A binding site made of loops poses a problem of mixed chemistry: exposed hydrophobic side chains lie among amides, charges and free backbone groups, and a partner has to cover the former without stranding the latter. Here the site belonged to a bacterial N-acetyltransferase, and the partner was a 90-residue minibinder. Every structure and every effect on binding described below was computed, and none was measured.

Target sequence: MIHPLADVQSQKIGEGTTIWQFCVVLKNAAIGKNCNINCQVFIENKVVIGDNVTIKPGVQIWDGITVEDDVFIGPNVTFTNDLFPKSKNQNFNLKETIIKKELQ

Starting binder sequence: MLSAIFENDDFIVRLSYHKDTGEIEQEAEDKSGKFSLTMRFPYDIDSDDVDNRPSAEYEGYKNLTSEEKVSLARLLGFSFNSFFRLIRSQ

The two are predicted to dock like this:
Amino acid sequence: MIHPLADVQSQKIGEGTTIWQFCVVLKNAAIGKNCNINCQVFIENKVVIGDNVTIKPGVQIWDGITVEDDVFIGPNVTFTNDLFPKSKNQNFNLKETIIKKELQ
Amino acid sequence: MLSAIFENDDFIVRLSYHKDTGEIEQEAEDKSGKFSLTMRFPYDIDSDDVDNRPSAEYEGYKNLTSEEKVSLARLLGFSFNSFFRLIRSQ
């Protein structure tokens, strides 16, 4: 089942897989059978996800990642693209994303 | 109450953790006023698990372009994960 509020552009979604609200799955991604893709998960193009995978909310899976069958990916996990072996750093550009902490 | 604000070119996201109810609240809106979303995630601090059945109140998601939906998804995920780590560091 693909939730109506998910943006699933890929046609390669295995039978029995559920994709919840506010997920985005880009066109060339492949997701296997019987997966549970929790809300607000982002899956890029060059991603292959196996069968029986659970991905908890907010997880981001970028180009170049393969997730094997039966994997559980908990919250607060972000997989990065491996095009540059040293690019595992999660540096956010202040121009693109500004993190502000509101203190009272 | 712990709270934080996250922003990119198109959207702003506000998160708060409500210890009395055990919920993470995530509020998102675009900067032009065509979209809003509030998600409430039950969070059990002892199990360190977030339920995949949050409540959601939203308007205007259909008004977003494909590019905006990608931008939103990236900010929602980043903000949630960053805030989740902040809660766990308490």
């Amino acid at each position: 089942m693909i939730h109506p509020l998910a943006d699933v552009q890929s046609q390669k979604i295995g039978e029995g897989t559920t994709i919840w609200q506010f997920c985005v799955v880009l066109k060339n991604a492949a997701i296997g059978k019987n997966c549970n893709i929790n809300c607000q998960v982002f899956i890029e193009n060059k991603v292959v996800i196996g069968d029986n995978v659970t991905i908890k909310p907010g997880v981001q899976i970028w180009d170049g990642i393969t997730v094997e069958d039966d994997v559980f990916i908990g919250p607060n996990v972000t997989f990065t693209n491996d095009l540059f072996p040293k690019s595992k750093n999660q540096n956010f550009n202040l121009k693109e994303t500004i993190i502000k902490k509101e203190l009272q | 109450m712990l709270s934080a604000i996250f922003e990119n070119d198109d959207f702003i996201v506000r998160l708060s953790y409500h210890k009395d109810t055990g919920e993470i609240e995530q509020e998102a809106e675009d900067k032009s006023g065509k979209f809003s979303l509030t998600m409430r995630f039950p969070y059990d601090i002892d199990s360190d698990d977030v339920d995949n059945r949050p409540s959601a109140e939203y308007e205007g998601y259909k008004n977003l372009t494909s590019e905006e939906k990608v931008s939103l998804a990236r900010l929602l995920g980043f903000s949630f994960n960053s805030f989740f780590r902040l809660i766990r560091s308490q």

In the starting model, the binder's Leu37, Met39, Tyr58 and Tyr61 gathered around the target's Phe22, while its helix lay across the target's Val24, Gln40 and Phe42. A script chose the changes, and each design was compared with the best so far, called the template.

## Design 1: position 48

Taken on its own, p.Asp48Asn appeared to favor predicted binding. In the binder's fifth strand, Asp48 had made no lasting contact, and the neutral amide only grazed the target's Pro75. Elsewhere, the binder's Phe41 reached target Gln40, and its Asn52 gained contact with target Trp20 and a hydrogen bond to the Cys39 backbone. The benefit may therefore have been indirect. This design became the template.

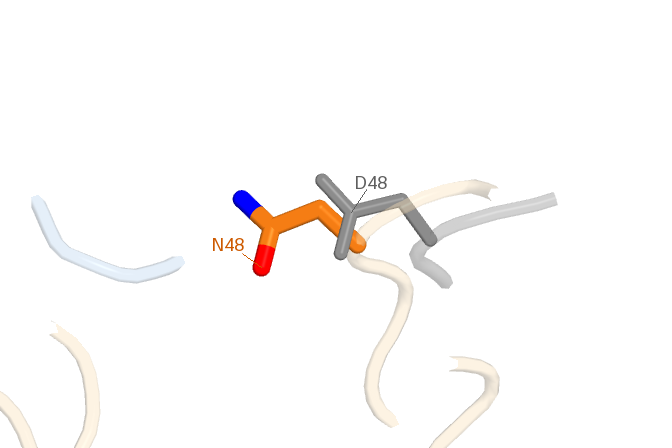
The p.Asp48Asn site, with no target residue near enough to draw; close-ups show old side chains in gray, new ones in orange and target residues in blue. In every panel, a dashed line is a polar contact in that particular model; the text follows the consensus of the predictions, so the two can differ.

## Design 2: positions 52 and 73

With p.Asn52Asp and p.Ala73Val, predicted binding went up. In a binder loop, Asp52 gave up the target's Trp20 and Cys39 backbone, stayed against Asn38 and formed a salt bridge with Lys56. On the helix, Val73 kept alanine's contacts with target Val24 and Phe42 and added Gln40, though a backbone hydrogen bond to Gln60 disappeared.

Charge pairing, fuller packing or both could have outweighed the losses, which included the salt bridge from binder Arg74 to target Glu44. Both changes were carried forward.

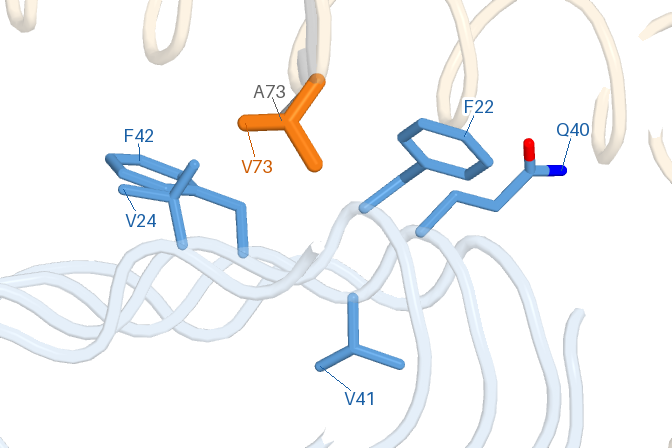
The p.Ala73Val change by target Phe22, Val24, Gln40 and Phe42, with the old binder laid onto the new pose.

## Design 3: positions 41 and 54

For the variant with p.Phe41Thr and p.Pro54Leu, modelled binding deteriorated. The strand residue Phe41 had covered the target's Cys39 and Pro57, whereas threonine reached only Pro57. In the loop, Leu54 still met Cys39, but the binder shifted and its Met39 lost that cysteine. A smaller hydrophobic cover or a looser loop may have been responsible, and neither change was kept.

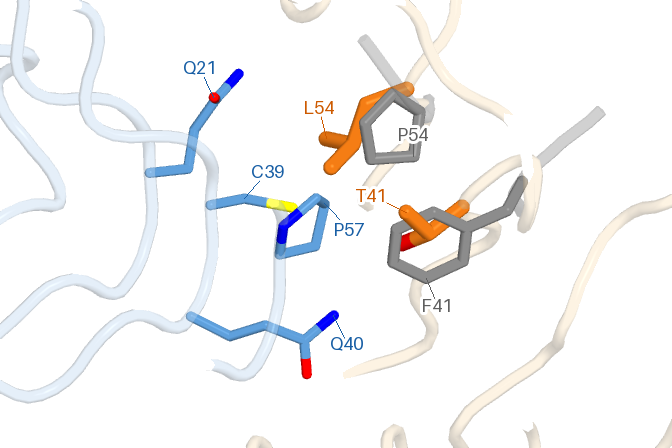
The p.Phe41Thr and p.Pro54Leu changes beside target Gln21, Cys39, Gln40 and Pro57.

## Design 4: position 50

The model indicated that p.Val50Arg weakened the interface. Val50, in the fifth strand, had brushed the target's Lys56. Arginine found no stable partner, and binder Asp52 lost contact with target Asn38. A positive charge near the lysine may have disturbed this polar patch, and the template retained valine.

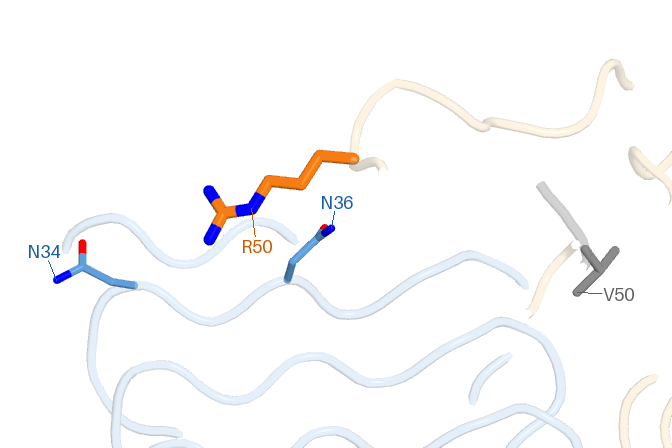
The p.Val50Arg change near target Asn34 and Asn36, with the old binder laid onto the new pose.

## Design 5: positions 53 and 90

Introducing p.Arg53Leu and p.Gln90Glu brought no real shift in predicted binding. Leucine lay against the target's Trp20 as the loop arginine had, suggesting that either hydrocarbon chain could serve. At the binder's C-terminus, Glu90 lost glutamine's hydrogen bond to target Lys101, with no salt bridge in its place. The template stood.

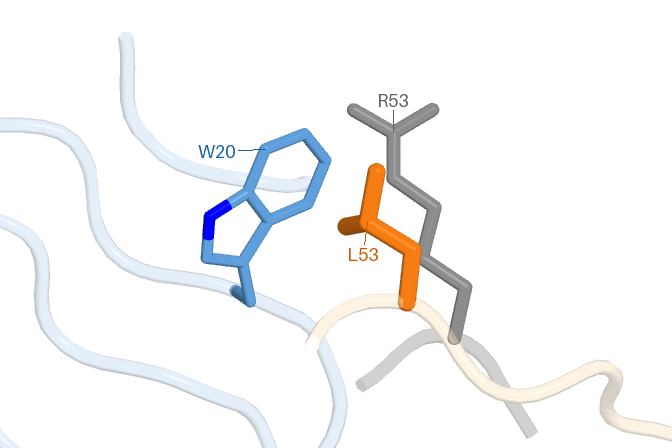
The p.Arg53Leu change beside target Trp20.

## Design 6: position 78

When p.Phe78Asn was applied, computed binding stayed essentially flat. This helix position traded a hydrophobic contact with the target's Leu94 for a hydrogen bond to Gln60, and the binder shifted. One interaction may have compensated for the other; the change was not adopted.

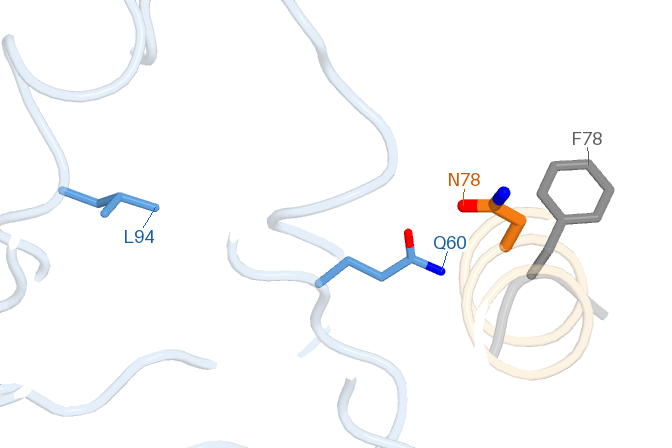
The p.Phe78Asn change with target Gln60 and Leu94.

## Design 7: positions 58 and 69

Taken together, p.Tyr58Val and p.Lys69Tyr appeared to disfavor predicted binding strongly. In the sixth strand, Tyr58 had rested on the target's Leu5 and Phe22, which valine could scarcely reach. On the helix, Tyr69 kept lysine's contact with target Asp7, added Phe22 and Val24, and hydrogen-bonded to the Leu5 backbone, while binder Val73 lost target Gln40.

The new contacts evidently did not compensate. Losing the ring at 58, removing a positive charge beside Asp7 or crowding the helix could each have contributed. Both changes were discarded.

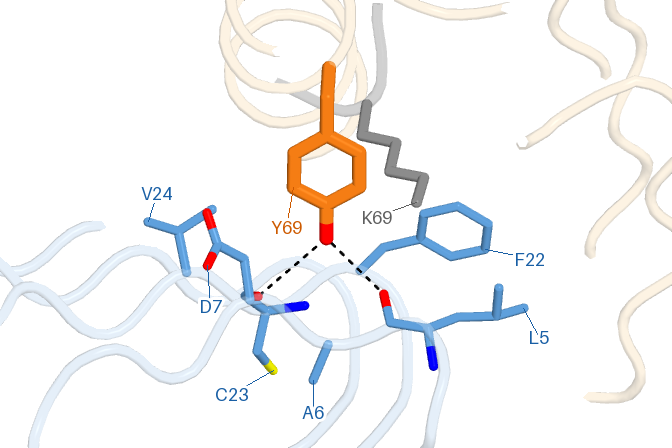
The p.Lys69Tyr change among target Leu5, Asp7, Phe22 and Val24.

## Design 8: positions 2 and 3

With p.Leu2Gln and p.Ser3Arg, predicted binding stayed put. Near the binder's N-terminus, Gln2 lost leucine's contact with target Lys101, and Arg3 only skimmed Lys100 and Glu102, without serine's main-chain hydrogen bond to Lys100. These contacts with the target's tail seemed to matter little, and the template was unchanged.

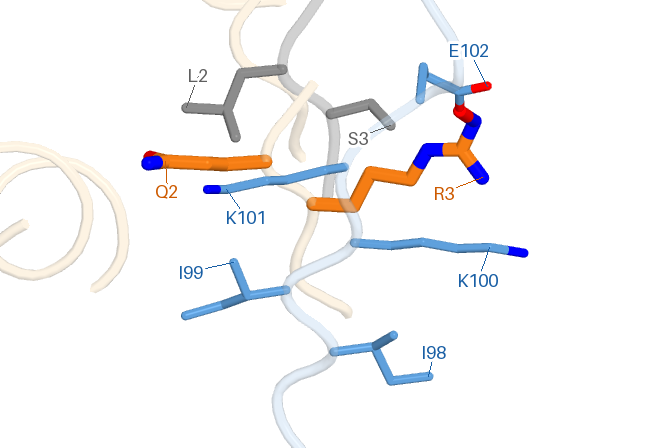
The p.Leu2Gln and p.Ser3Arg changes along target Ile98 to Glu102.

## Design 9: positions 2 and 4

For the variant with p.Leu2Asp and p.Ala4Val, modelled binding persisted about unchanged. Asp2 came only loosely against the target's Lys101, Glu102 and Leu103, while the first-strand residue at 4 moved from target Ile99 to Ile98. The tail again seemed undemanding, and neither change was retained.

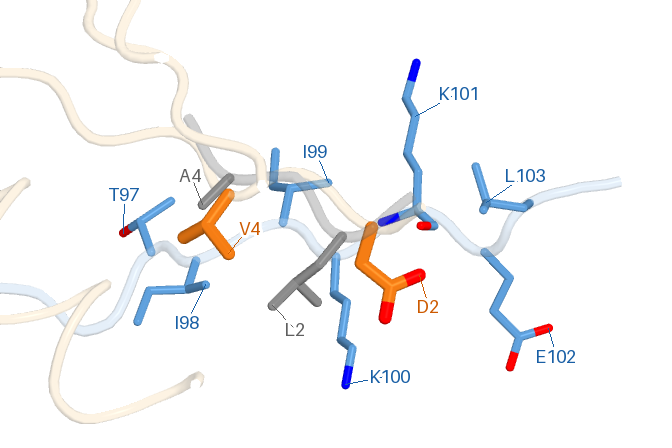
The p.Leu2Asp and p.Ala4Val changes along target Thr97 to Leu103.

## Design 10: positions 49 and 86

The model suggested that p.Asp49Trp and p.Leu86Phe left binding much as it was. Asp49 had no persistent partner in the template, and tryptophan leaned on the target's Lys56. On the helix, Phe86 lost leucine's faint contact with target Ile99. The added aromatic bulk brought no evident return and was not kept.

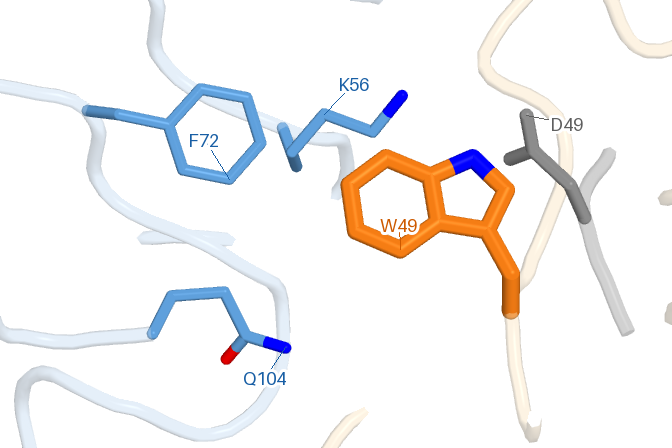
The p.Asp49Trp change with target Lys56, Phe72 and Gln104.

## Design 11: position 70

Introducing p.Val70Leu produced a decline in predicted binding. Both side chains met the target's Phe42, and binder Arg74 even regained its salt bridge to target Glu44, so the contacts did not explain the result. The longer leucine may have fitted less well between helix and ring. Valine remained.

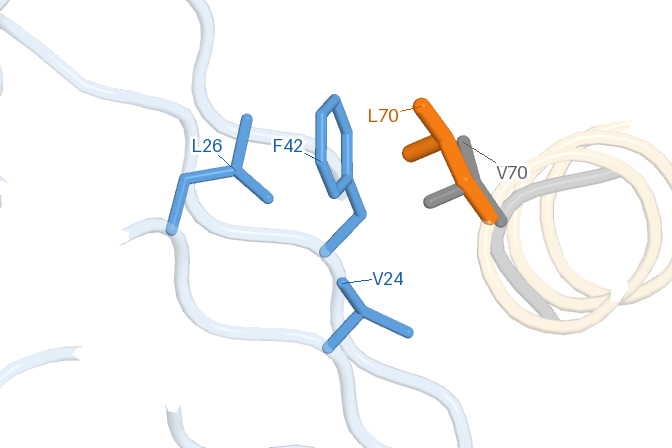
The p.Val70Leu change facing target Val24, Leu26 and Phe42.

## Design 12: positions 5 and 66

When p.Ile5Val and p.Ser66Gln were applied, computed binding held level. Position 5 in the first strand lost its main-chain hydrogen bond to target Ile98, while Gln66 on the helix settled against target Gln9, which serine had only approached. Both sites seemed peripheral, and the template stood.

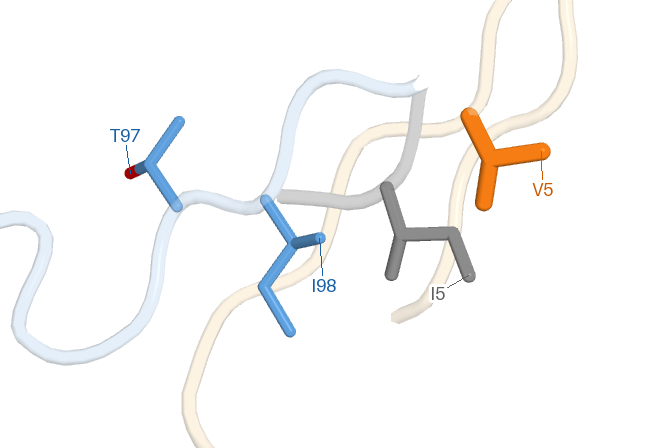
The p.Ile5Val change beside target Thr97 and Ile98.

## Design 13: positions 49 and 73

As a pair, p.Asp49Gln and p.Val73Thr appeared neutral for predicted binding. Position 49 still lacked a partner. Threonine, shaped much like valine, preserved contact with the target's Val24, Gln40 and Phe42, added Cys23 and hydrogen-bonded to the Phe22 backbone. That bond may only have repaid the cost of burying a hydroxyl. Neither change was adopted.

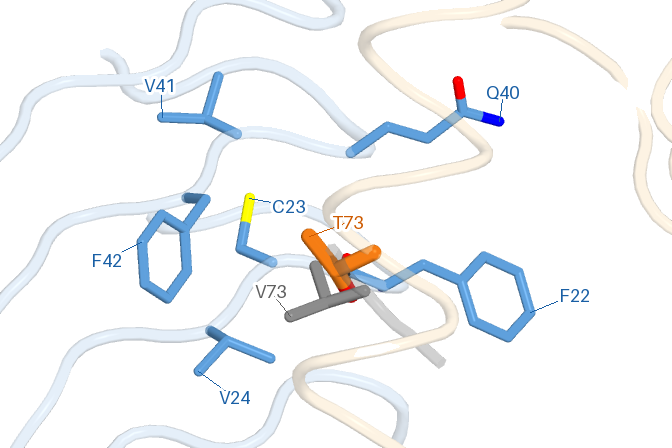
The p.Val73Thr change among target Phe22, Cys23, Val24, Gln40 and Phe42.

## Design 14: positions 13 and 56

With p.Val13Ala and p.Ala56Tyr, predicted binding rose. Position 13, in the second strand, made no lasting target contact in either form. In the sixth strand, Ala56 had hardly reached the target's Phe22, whereas tyrosine spread over Leu5, Gln21 and Phe22 and hydrogen-bonded to His3. A ring with a polar tip suited this mixed surface and was the likelier cause, although it was not tested alone. This design became the template.

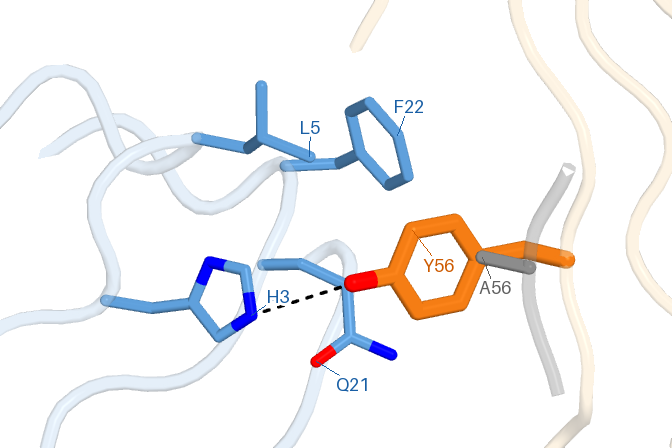
The p.Ala56Tyr change with target His3, Leu5, Gln21 and Phe22.

## Design 15: positions 81 and 89

For the variant with p.Asn81Ile and p.Ser89Ala, modelled binding was largely unaltered. On the helix, Asn81 had touched the target's Asn76 and hydrogen-bonded to Thr78 and the Gly58 backbone. Isoleucine instead nestled against Gly58 and Pro75, perhaps an even exchange. Position 89 stayed out of contact, and neither change was kept.

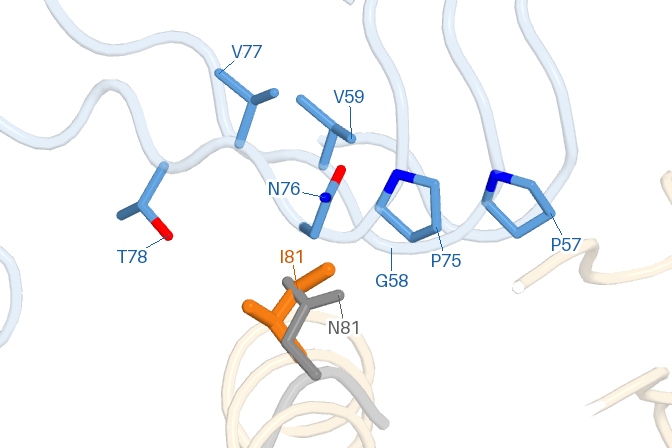
The p.Asn81Ile change near target Gly58, Pro75, Asn76 and Thr78.

## Design 16: positions 77 and 85

The model indicated that p.Gly77Gln and p.Arg85His greatly weakened the interface. Gly77 had held the helix close to the target's Gly58 and Gln60. Glutamine pressed on Gly58 and hydrogen-bonded to the backbones of Gln40 and Val59, while position 85 merely swapped a glancing contact with Asn76 for one with Thr80.

The binder shifted, and its Met39, Phe41 and Tyr56 lost the target's Cys39, Pro57 and Phe22, respectively. The new side chain at 77 probably acted as a wedge, though histidine could not be excluded as a cause. Both changes were discarded.

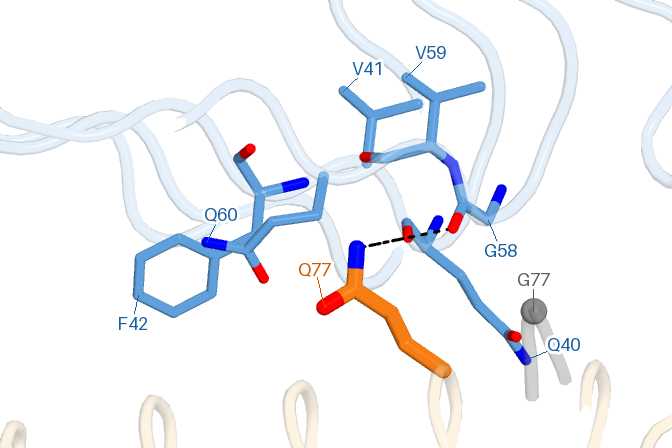
The p.Gly77Gln change against target Gln40, Gly58, Val59 and Gln60.

## Design 17: position 74

Introducing p.Arg74Lys gave no appreciable shift in predicted binding. Lysine lay along the target's Phe42 and preserved the backbone hydrogen bond to Gln60, suggesting that the guanidinium group was dispensable. The template retained arginine.

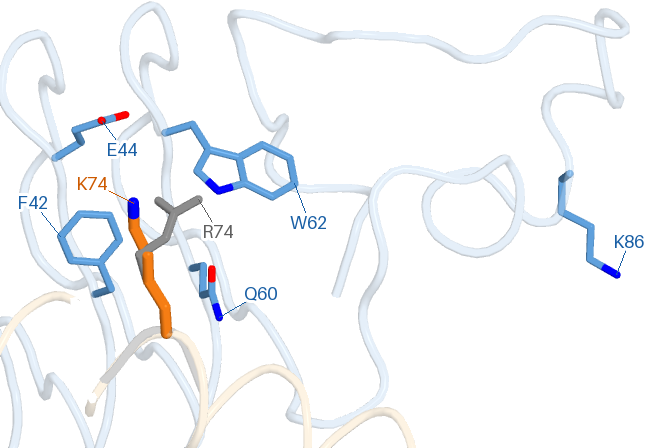
The p.Arg74Lys change near target Phe42, Glu44, Gln60 and Trp62.

## Design 18: positions 70 and 74

When p.Val70Thr and p.Arg74Lys were applied, computed binding remained about level. Lys74 behaved as before, and Thr70 kept valine's contact with the target's Phe42. Since threonine was tolerated and leucine was not, compact shape seemed to matter more here than hydrophobicity. The template was unchanged.

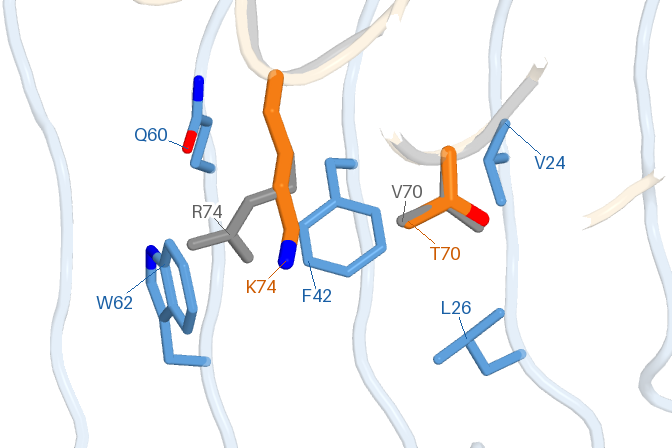
The p.Val70Thr and p.Arg74Lys changes by target Leu26, Phe42 and Gln60, with the old binder laid onto the new pose.

## What the site favored

The best binder was design 14, which carried p.Val13Ala, p.Asp48Asn, p.Asn52Asp, p.Ala56Tyr and p.Ala73Val. Its predicted binding was far better than that of the starting design, and its interface was modelled with confidence.

Final binder sequence: MLSAIFENDDFIARLSYHKDTGEIEQEAEDKSGKFSLTMRFPYDIDSNDVDDRPSYEYEGYKNLTSEEKVSLVRLLGFSFNSFFRLIRSQ

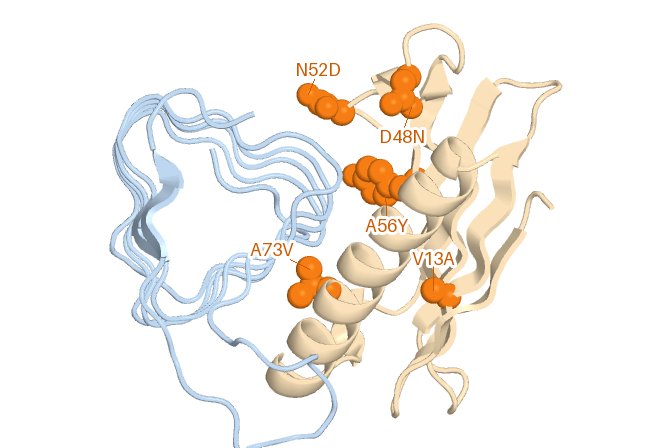
The final complex, with the target pale blue, the binder pale orange and the changed side chains as orange spheres.

The predictions favored broad hydrophobic cover of the target's Leu5, Phe22, Cys39 and Pro57, supplied by the binder's Leu37, Met39, Phe41, Pro54, Tyr56, Tyr58 and Tyr61. On the helix, they favored compact, branched residues at 70 and 73, facing target Val24, Gln40 and Phe42, and a long arginine or lysine at 74. At the polar margin, the preferred binder had a neutral amide at 48 and a carboxylate at 52 opposite target Lys56. Contacts with the target's tail offered little leverage.

The predictions argued against arginine at binder position 50 and leucine at 70. Less certainly, because the evidence came from paired changes, they argued against shrinking the rings at 41 and 58, replacing Pro54 or Lys69, and putting a bulky side chain at Gly77. New hydrogen bonds offered no protection when the established packing was lost.